User: What is the starting design, and how does it sit on its target, a DUF4450 domain-containing protein from Cytophagales?

Target: MKTPFLILLNLFLIGAAFGQKQATTKLYFFSDPSAQLFTVSNPNEPILINQCTLVETNLDSLGLKIFKNRIVYIHLEPGQTYYFRRIISSHESMLATATLSACSEEDFWLNGYFAGMRTYRHYFLGKDSGLKLLAEEK

Starting minibinder: MERVKRLYEENKDAVQQMEEDKVREFYKEHPDFDPKKYELGVVLDIKIKGDGIEVKVYLYVLPR

A model of the two together, with the target as the first chain:
């Protein structure tokens, strides 16, 4: 009884490792006004978030440089999708402070896509391969 | 996604009017604003409320 179950479970795990795409984490970003995000793992290659921007990654933790001397660490669960938008905290000031905040899927698509340019940018951020721009709509 | 798109499309003309009104109000309140030195930007914050949307319009000023 146990031996067939363990064999079947091992074959499932082997099949998942060889026959399926490794689950990635999806992070959606949008900023108005436009912004650049730098990652701790790729400090010299900015992620542009001036339009709806998807970052797919196989990292389990992501360090983002929001301001020059602040780093935010995000724990990432494999296969999960996260939505972030940059929010200006002082709108009537010539010197605005901005934060990167989690938001709902509906809030993201409404504000970051349908109310905006309706264009899309897609990066892959690999643990070993670094940052790659996969697609950009203009 | 389909509901979100529909809600925006049904209200997009009203949203645009709100943006224009906010910008007009700004220029009225700041007649000495120099557009050669500063850019006036518009930020929308739209939320779904029941079968409609709630819209907030914020302005920001950036040096050119």
């Amino acid at each position: 009884m146990k031996t067939p179950f363990l064999i079947l479970l091992n074959l499932f795990l082997i099949g998942a490792a060889f026959g399926q795409k490794q689950a990635t984490t999806k992070l959606y970003f949008f900023s108005d006004p436009s912004a650049q995000l730098f990652t701790v793992s790729n400090p010299n290659e900015p992620i542009l978030i001036n339009q709806c921007t998807l970052v797919e990654t196989n990292l389990d933790s992501l360090g983002l440089k929001i301001f020059k001397n602040r780093i935010v660490y995000i724990h990432l669960e494999p296969g999960q999708t996260y939505y972030f938008r940059r929010i200006i905290s002082s709108h009537e000031s010539m010197l605005a402070t901005a934060t990167l905040s989690a938001c709902s899927e509906e809030d993201f698509w409404l504000n970051g896509y349908f109310a905006g340019m309706r264009t899309y940018r897609h990066y892959f951020l690999g643990k070993d391969s670094g940052l790659k721009l996969l697609a950009e709509e203009k | 996604m389909e509901r979100v798109k529909r809600l925006y499309e049904e209200n997009k003309d009203a949203v645009q009017q709100m943006e224009e009104d906010k910008v007009r109000e700004f220029y009225k309140e700041h007649p000495d604003f120099d557009p050669k030195k500063y850019e006036l930007g518009v930020v929308l914050d739209i939320k779904i409320k029941g079968d409609g949307i709630e819209v907030k319009v914020y302005l920001y000023v950036l040096p050119r």

Reply: The structures and binding changes described here all come from prediction, with nothing measured. The binder's first helix lies against a target helix, with Val4 and Tyr8 touching the target's Leu110 and Phe114, and Arg3 forming a salt bridge to its Glu106. On the binder's first strand, Leu44 and Ile46 make backbone hydrogen bonds to the target's Arg85 and Asn111, while Asp45 pairs with Arg85's charge. Tyr60, on the second strand, rests against the target's Pro33 and Ile88.

User: What happens on mutating the binder's tyrosine 8 to phenylalanine and valine 42 to glutamate?

Reply: The design comes out behind in the prediction. Tyr8 originally lies against the target's Leu110, Phe114 and Ala115, and Val42 grazes its Asp32. Glutamate might repel that aspartate, but the variant cannot be placed reliably, so the cause stays open.

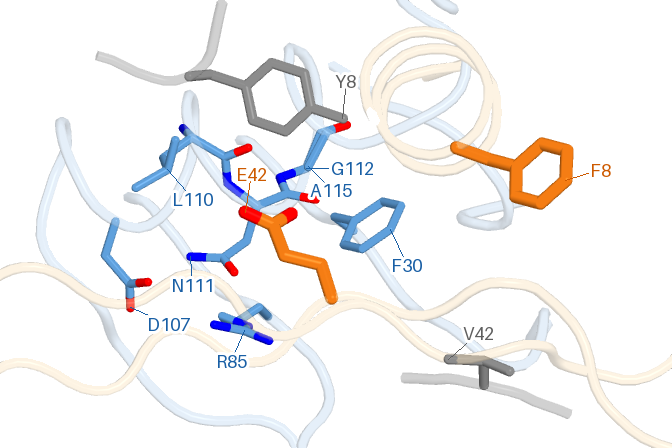
Tyrosine 8 to phenylalanine and valine 42 to glutamate, overlaid on the earlier pose near target Arg85, Leu110 and Ala115, with old side chains gray, new ones orange and target residues blue. These views use one predicted model apiece and draw its polar contacts as dashes; some don't hold up in repeat predictions, and the text doesn't count them.

User: And valine 43 to proline with leucine 59 to valine?

Reply: This is a poorer predicted binder, with an uncertain pose. Val43 originally brushes the target's Asp32 and Ile88, while Leu59 has no lasting contact. Proline lacks a backbone NH and could disturb the first strand, though neither mutation is isolated.

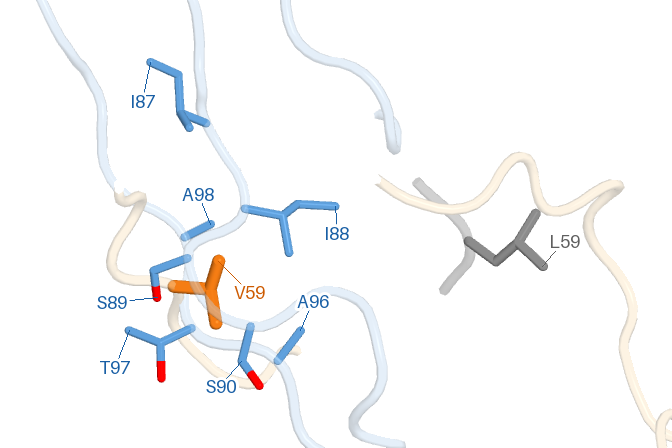
Leucine 59 to valine, overlaid on the earlier pose near target Ile87, Ile88 and Ala96.

User: What about lysine 22 to glutamine and leucine 44 to glutamate?

Reply: The pair is computed to be unfavorable. In the starting design, helix residue Lys22 hardly reaches the target's Glu92, and Leu44's backbone bonds to its Arg85. No dependable pose emerges to show what replaces these contacts.

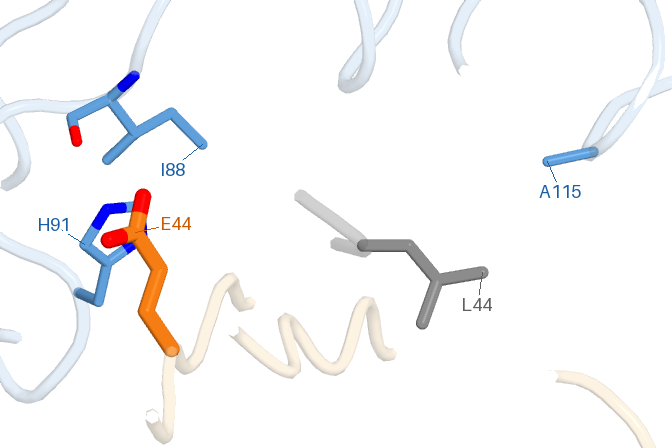
Leucine 44 to glutamate, overlaid on the earlier pose near target Ile88, His91 and Ala115.

User: How does glutamate 19 to methionine fare alongside tyrosine 58 to tryptophan?

Reply: It comes out far ahead in the prediction and becomes the parent sequence, the base for further mutations. On the second strand, Tyr58 has no consistent contact, whereas Trp58 lies against the target's Ile87 and hydrogen-bonds to the backbone of its Ile88. The larger ring plausibly supplies both reach and an NH donor. Helix position 19 makes no steady contact either way, but its contribution cannot be excluded.

The pose also shifts. The binder's Val4 and Tyr8 now meet the target's Tyr113, and Val15 reaches its Phe114, which Met1, Val4 and Lys5 leave.

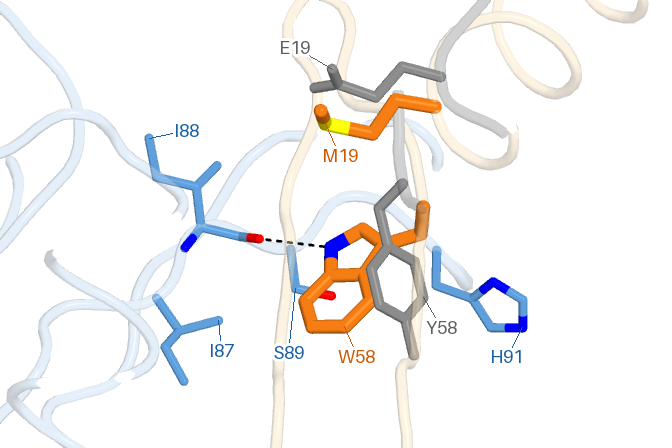
Tyrosine 58 to tryptophan and glutamate 19 to methionine, with target Ile87, Ile88, Ser89 and His91.

User: What does leucine 44 to glutamate do alone on this parent sequence?

Reply: It makes a poorer predicted binder. The backbone bond to the target's Arg85 survives, but the new carboxylate sits near its Asp32, suggesting repulsion. The binder's helix also slips back toward its starting contacts, losing the target's Tyr113.

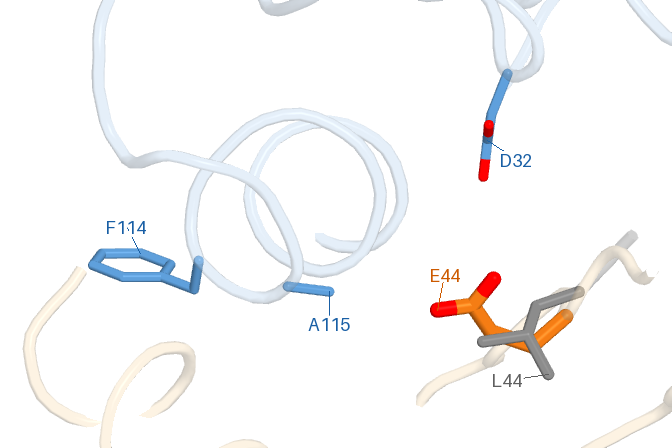
Leucine 44 to glutamate, with target Asp32, Phe114 and Ala115.

User: And leucine 7 to phenylalanine?

Reply: The prediction is about level, so the parent sequence stays. Either helix side chain only skims the target's Leu110 and Phe114, so the ring apparently finds little extra to grip. The binder's Ile53 loses contact with Phe114 without evident cost.

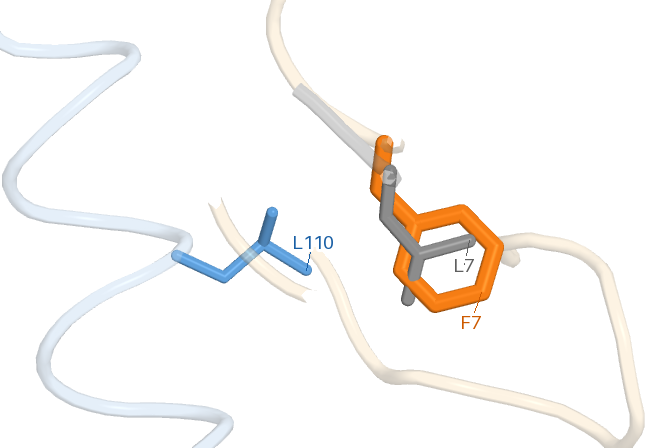
Leucine 7 to phenylalanine, beside target Leu110.

User: What about arginine 3 to alanine with tyrosine 8 to lysine?

Reply: Together they are computed to be strongly unfavorable. Ala3 cannot keep the salt bridge to the target's Glu106. Lys8 still touches its Tyr113 and Phe114, but a flexible, charged chain may suit those rings less than tyrosine does. The binder's Ile48 also loses the target's Leu110. Either mutation could be responsible.

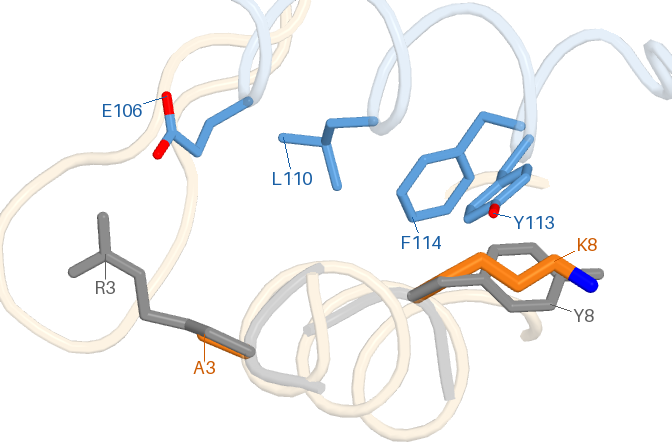
Arginine 3 to alanine and tyrosine 8 to lysine, with target Glu106, Leu110, Tyr113 and Phe114.

User: How about valine 15 to methionine and tyrosine 60 to phenylalanine?

Reply: This design falls far behind in the prediction. Met15 loses valine's contact with the target's Phe114. Phe60 lacks the hydroxyl that bonds to the target's Asp32 in the parent sequence, though it keeps Ile88 and adds Pro33. The binder's Val4 and Tyr8 also leave the target's Tyr113, so a displaced helix may contribute.

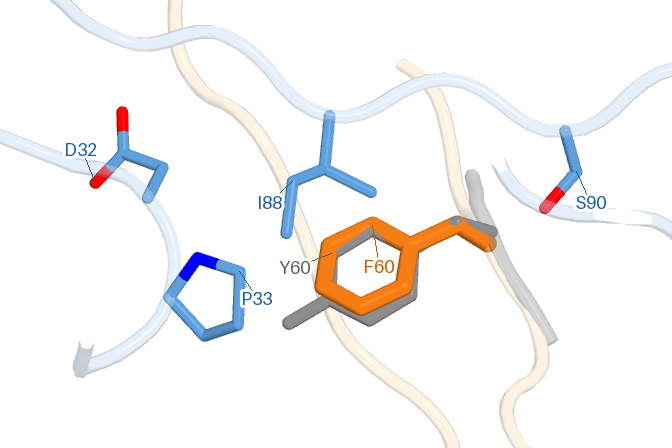
Tyrosine 60 to phenylalanine, with target Asp32, Pro33, Ile88 and Ser90.

User: And tyrosine 60 to tryptophan by itself?

Reply: Predicted binding is essentially unchanged. Trp60 also gives up the bond to the target's Asp32 while resting on its Pro33 and Ile88, and the binder's Ile48 loses a backbone bond to the target's Asp107. The Asp32 bond therefore seems dispensable, at least with a larger ring in place.

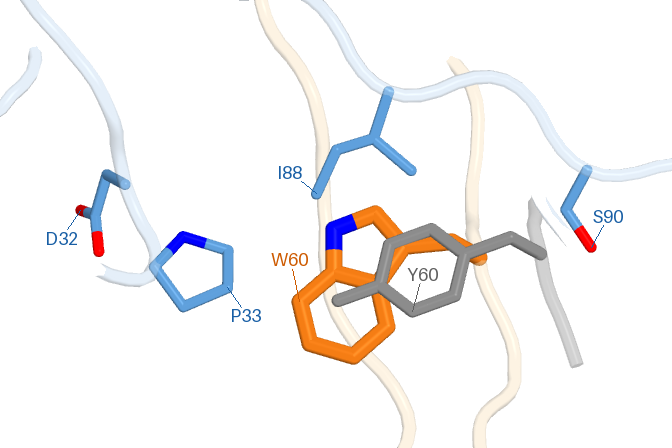
Tyrosine 60 to tryptophan, with target Asp32, Pro33, Ile88 and Ser90.

User: What if tyrosine 8 to aspartate accompanies tyrosine 60 to phenylalanine?

Reply: The result is a much poorer predicted binder. Asp8 keeps the target's Tyr113 but loses Phe114, and a short, charged group probably covers that aromatic surface badly. Phe60 trades the bond to the target's Asp32 for contacts with its Pro33 and Ala96, retaining Ile88. Both designs containing Phe60 fare badly, so it may share the blame.

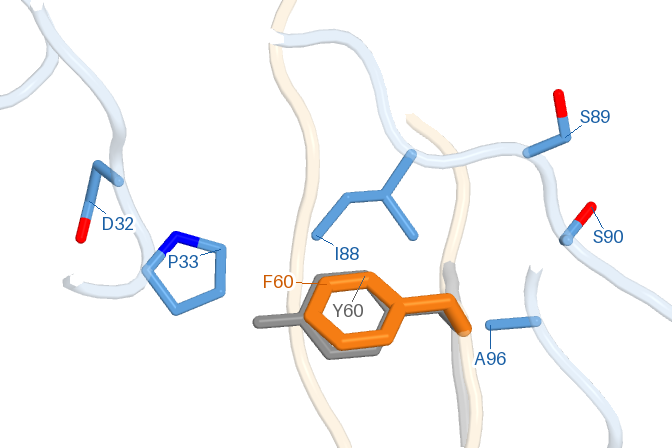
Tyrosine 60 to phenylalanine, with target Asp32, Pro33, Ile88 and Ala96.

User: What about asparagine 11 to methionine plus lysine 12 to isoleucine?

Reply: These come out far behind in the prediction. Both original helix residues only graze the target's Phe114, and the variant has no trustworthy pose. Such faint contacts do not explain so large a drop.

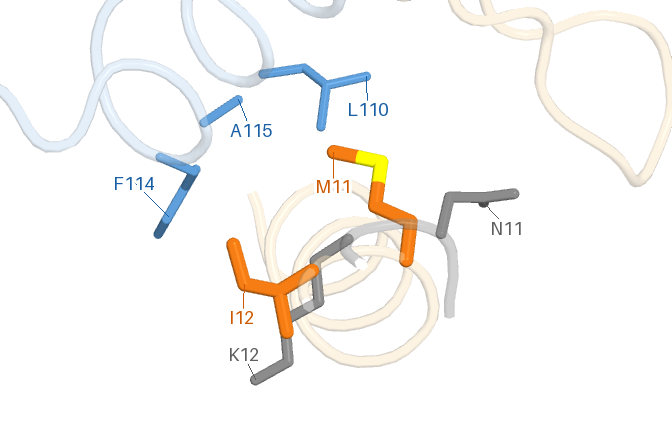
Asparagine 11 to methionine and lysine 12 to isoleucine, overlaid on the earlier pose near target Leu110, Phe114 and Ala115.

User: And aspartate 45 to phenylalanine?

Reply: That mutation is computed to be unfavorable. The first strand's salt bridge to the target's Arg85 gives way to a ring lying against Arg85 and Ile87. The added packing apparently cannot make up for the lost charge pairing.

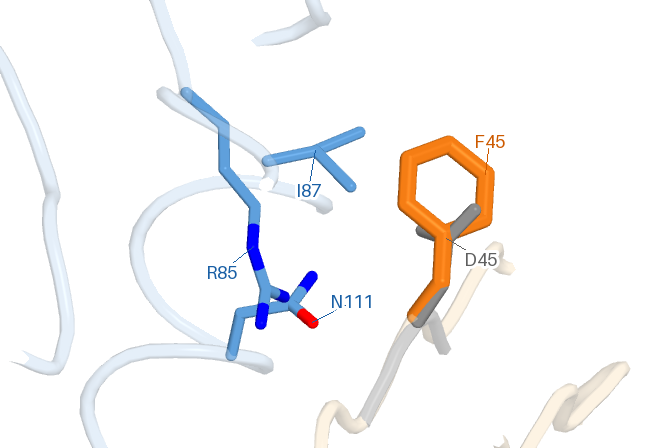
Aspartate 45 to phenylalanine, with target Arg85, Ile87 and Asn111.

User: How does lysine 12 to glutamine do?

Reply: It roughly ties with the parent sequence in the prediction. Both side chains just brush the target's Phe114, suggesting that a positive charge is unnecessary here.

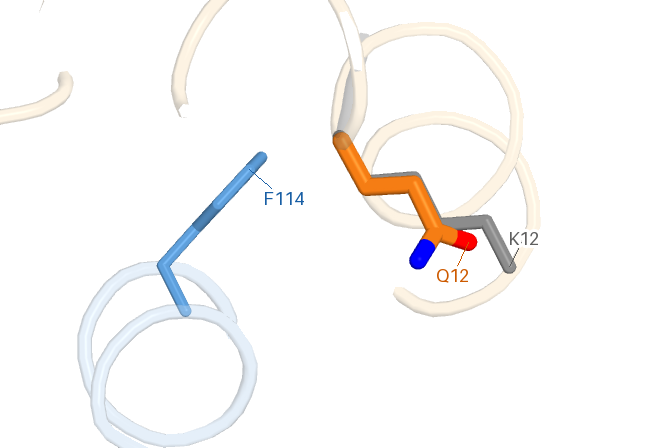
Lysine 12 to glutamine, beside target Phe114.

User: What about methionine 1 to proline with isoleucine 48 to threonine?

Reply: The pair is computed to be about neutral and is not kept. At the binder's tip, Pro1 loses methionine's contacts with the target's Trp109 and Tyr113. On the first strand, Thr48 gives up the target's Leu110 but adds hydrogen bonds to its Glu106 and Asp107. These gains and losses may cancel, or each may matter little.

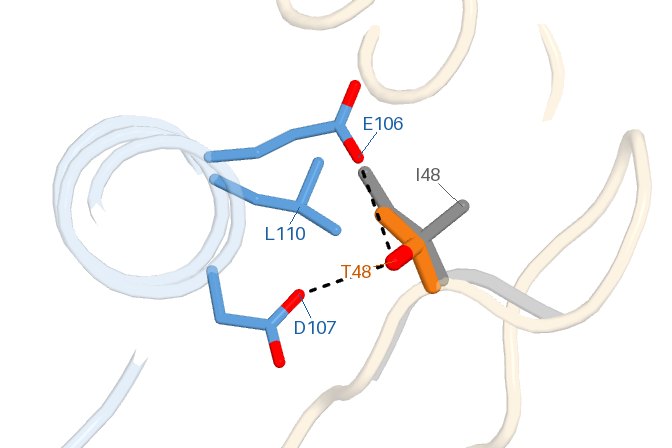
Isoleucine 48 to threonine, with target Glu106, Asp107 and Leu110.

User: And valine 43 to glutamine?

Reply: This is a better predicted binder, and it becomes the parent sequence. Valine scarcely reaches the target's Ile87 and Ile88, whereas Gln43 lies against Ile87 and hydrogen-bonds to the backbone of Ile88. Its length and amide tip seem to suit the same stretch that the binder's Trp58 engages.

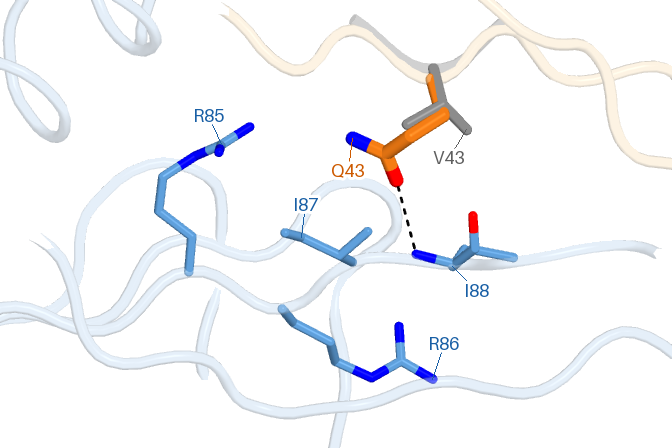
Valine 43 to glutamine, with target Arg85, Arg86, Ile87 and Ile88.

User: What does isoleucine 46 to leucine do?

Reply: It comes out about even in the prediction, leaving the parent sequence in place. Leu46 keeps the contacts with the target's Leu110 and Phe114 and the backbone bond to its Asn111. It adds packing against Asn111, while the binder's Ile48 loses Leu110. Either hydrophobic shape appears to fit.

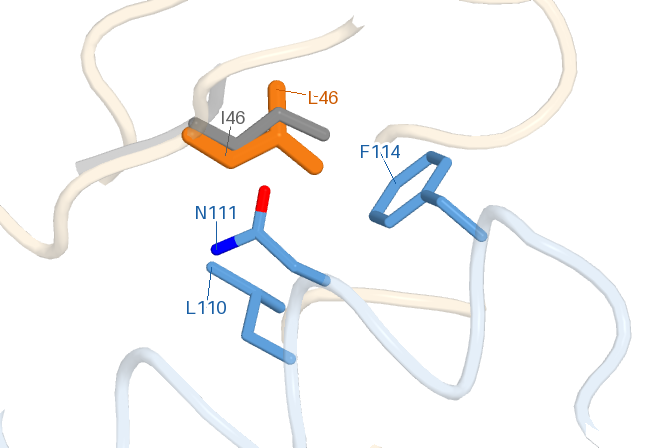
Isoleucine 46 to leucine, with target Leu110, Asn111 and Phe114.

User: Which design is best overall?

Reply: The one carrying glutamate 19 to methionine, tyrosine 58 to tryptophan and valine 43 to glutamine. It is a far better predicted binder than the start, and its interface is modelled with confidence.

Its sequence: MERVKRLYEENKDAVQQMMEDKVREFYKEHPDFDPKKYELGVQLDIKIKGDGIEVKVWLYVLPR

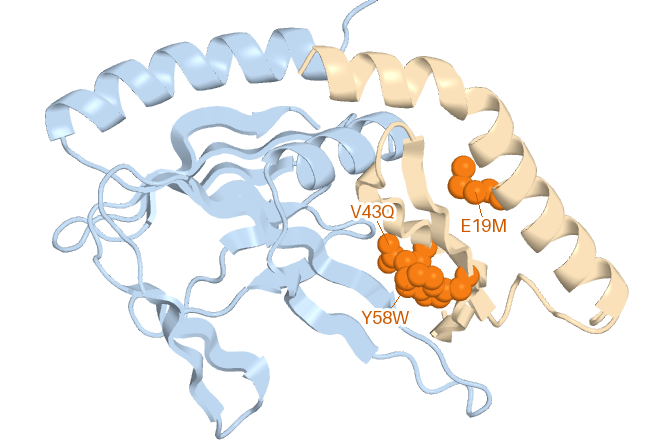
The whole final complex, with the target pale blue, the binder pale orange and side chains that differ from the start as orange spheres.

User: What does this target want from a binder?

Reply: Along the target's strand, the predictions favor side chains that both cover Ile87 and hydrogen-bond to the Ile88 backbone, as the binder's Gln43 and Trp58 do, although Trp58's benefit is seen only alongside Met19. They also favor an acidic residue at binder position 45 facing the target's Arg85, and tyrosine or tryptophan at 60 against its Ile88.

On the target's helix, the favored design covers Leu110, Tyr113 and Phe114 with the binder's Val4, Tyr8, Val15 and isoleucine or leucine at 46, while Arg3 pairs with the target's Glu106. Binder positions 1, 7, 12 and 48 tolerate some change.

The predictions disfavor glutamate at binder position 44, near the target's Asp32, and phenylalanine at 45. Charge at 8, loss of Arg3, proline at 43, methionine at 15, phenylalanine at 60 and hydrophobic residues at 11 and 12 also look risky, though that evidence comes only from paired mutations.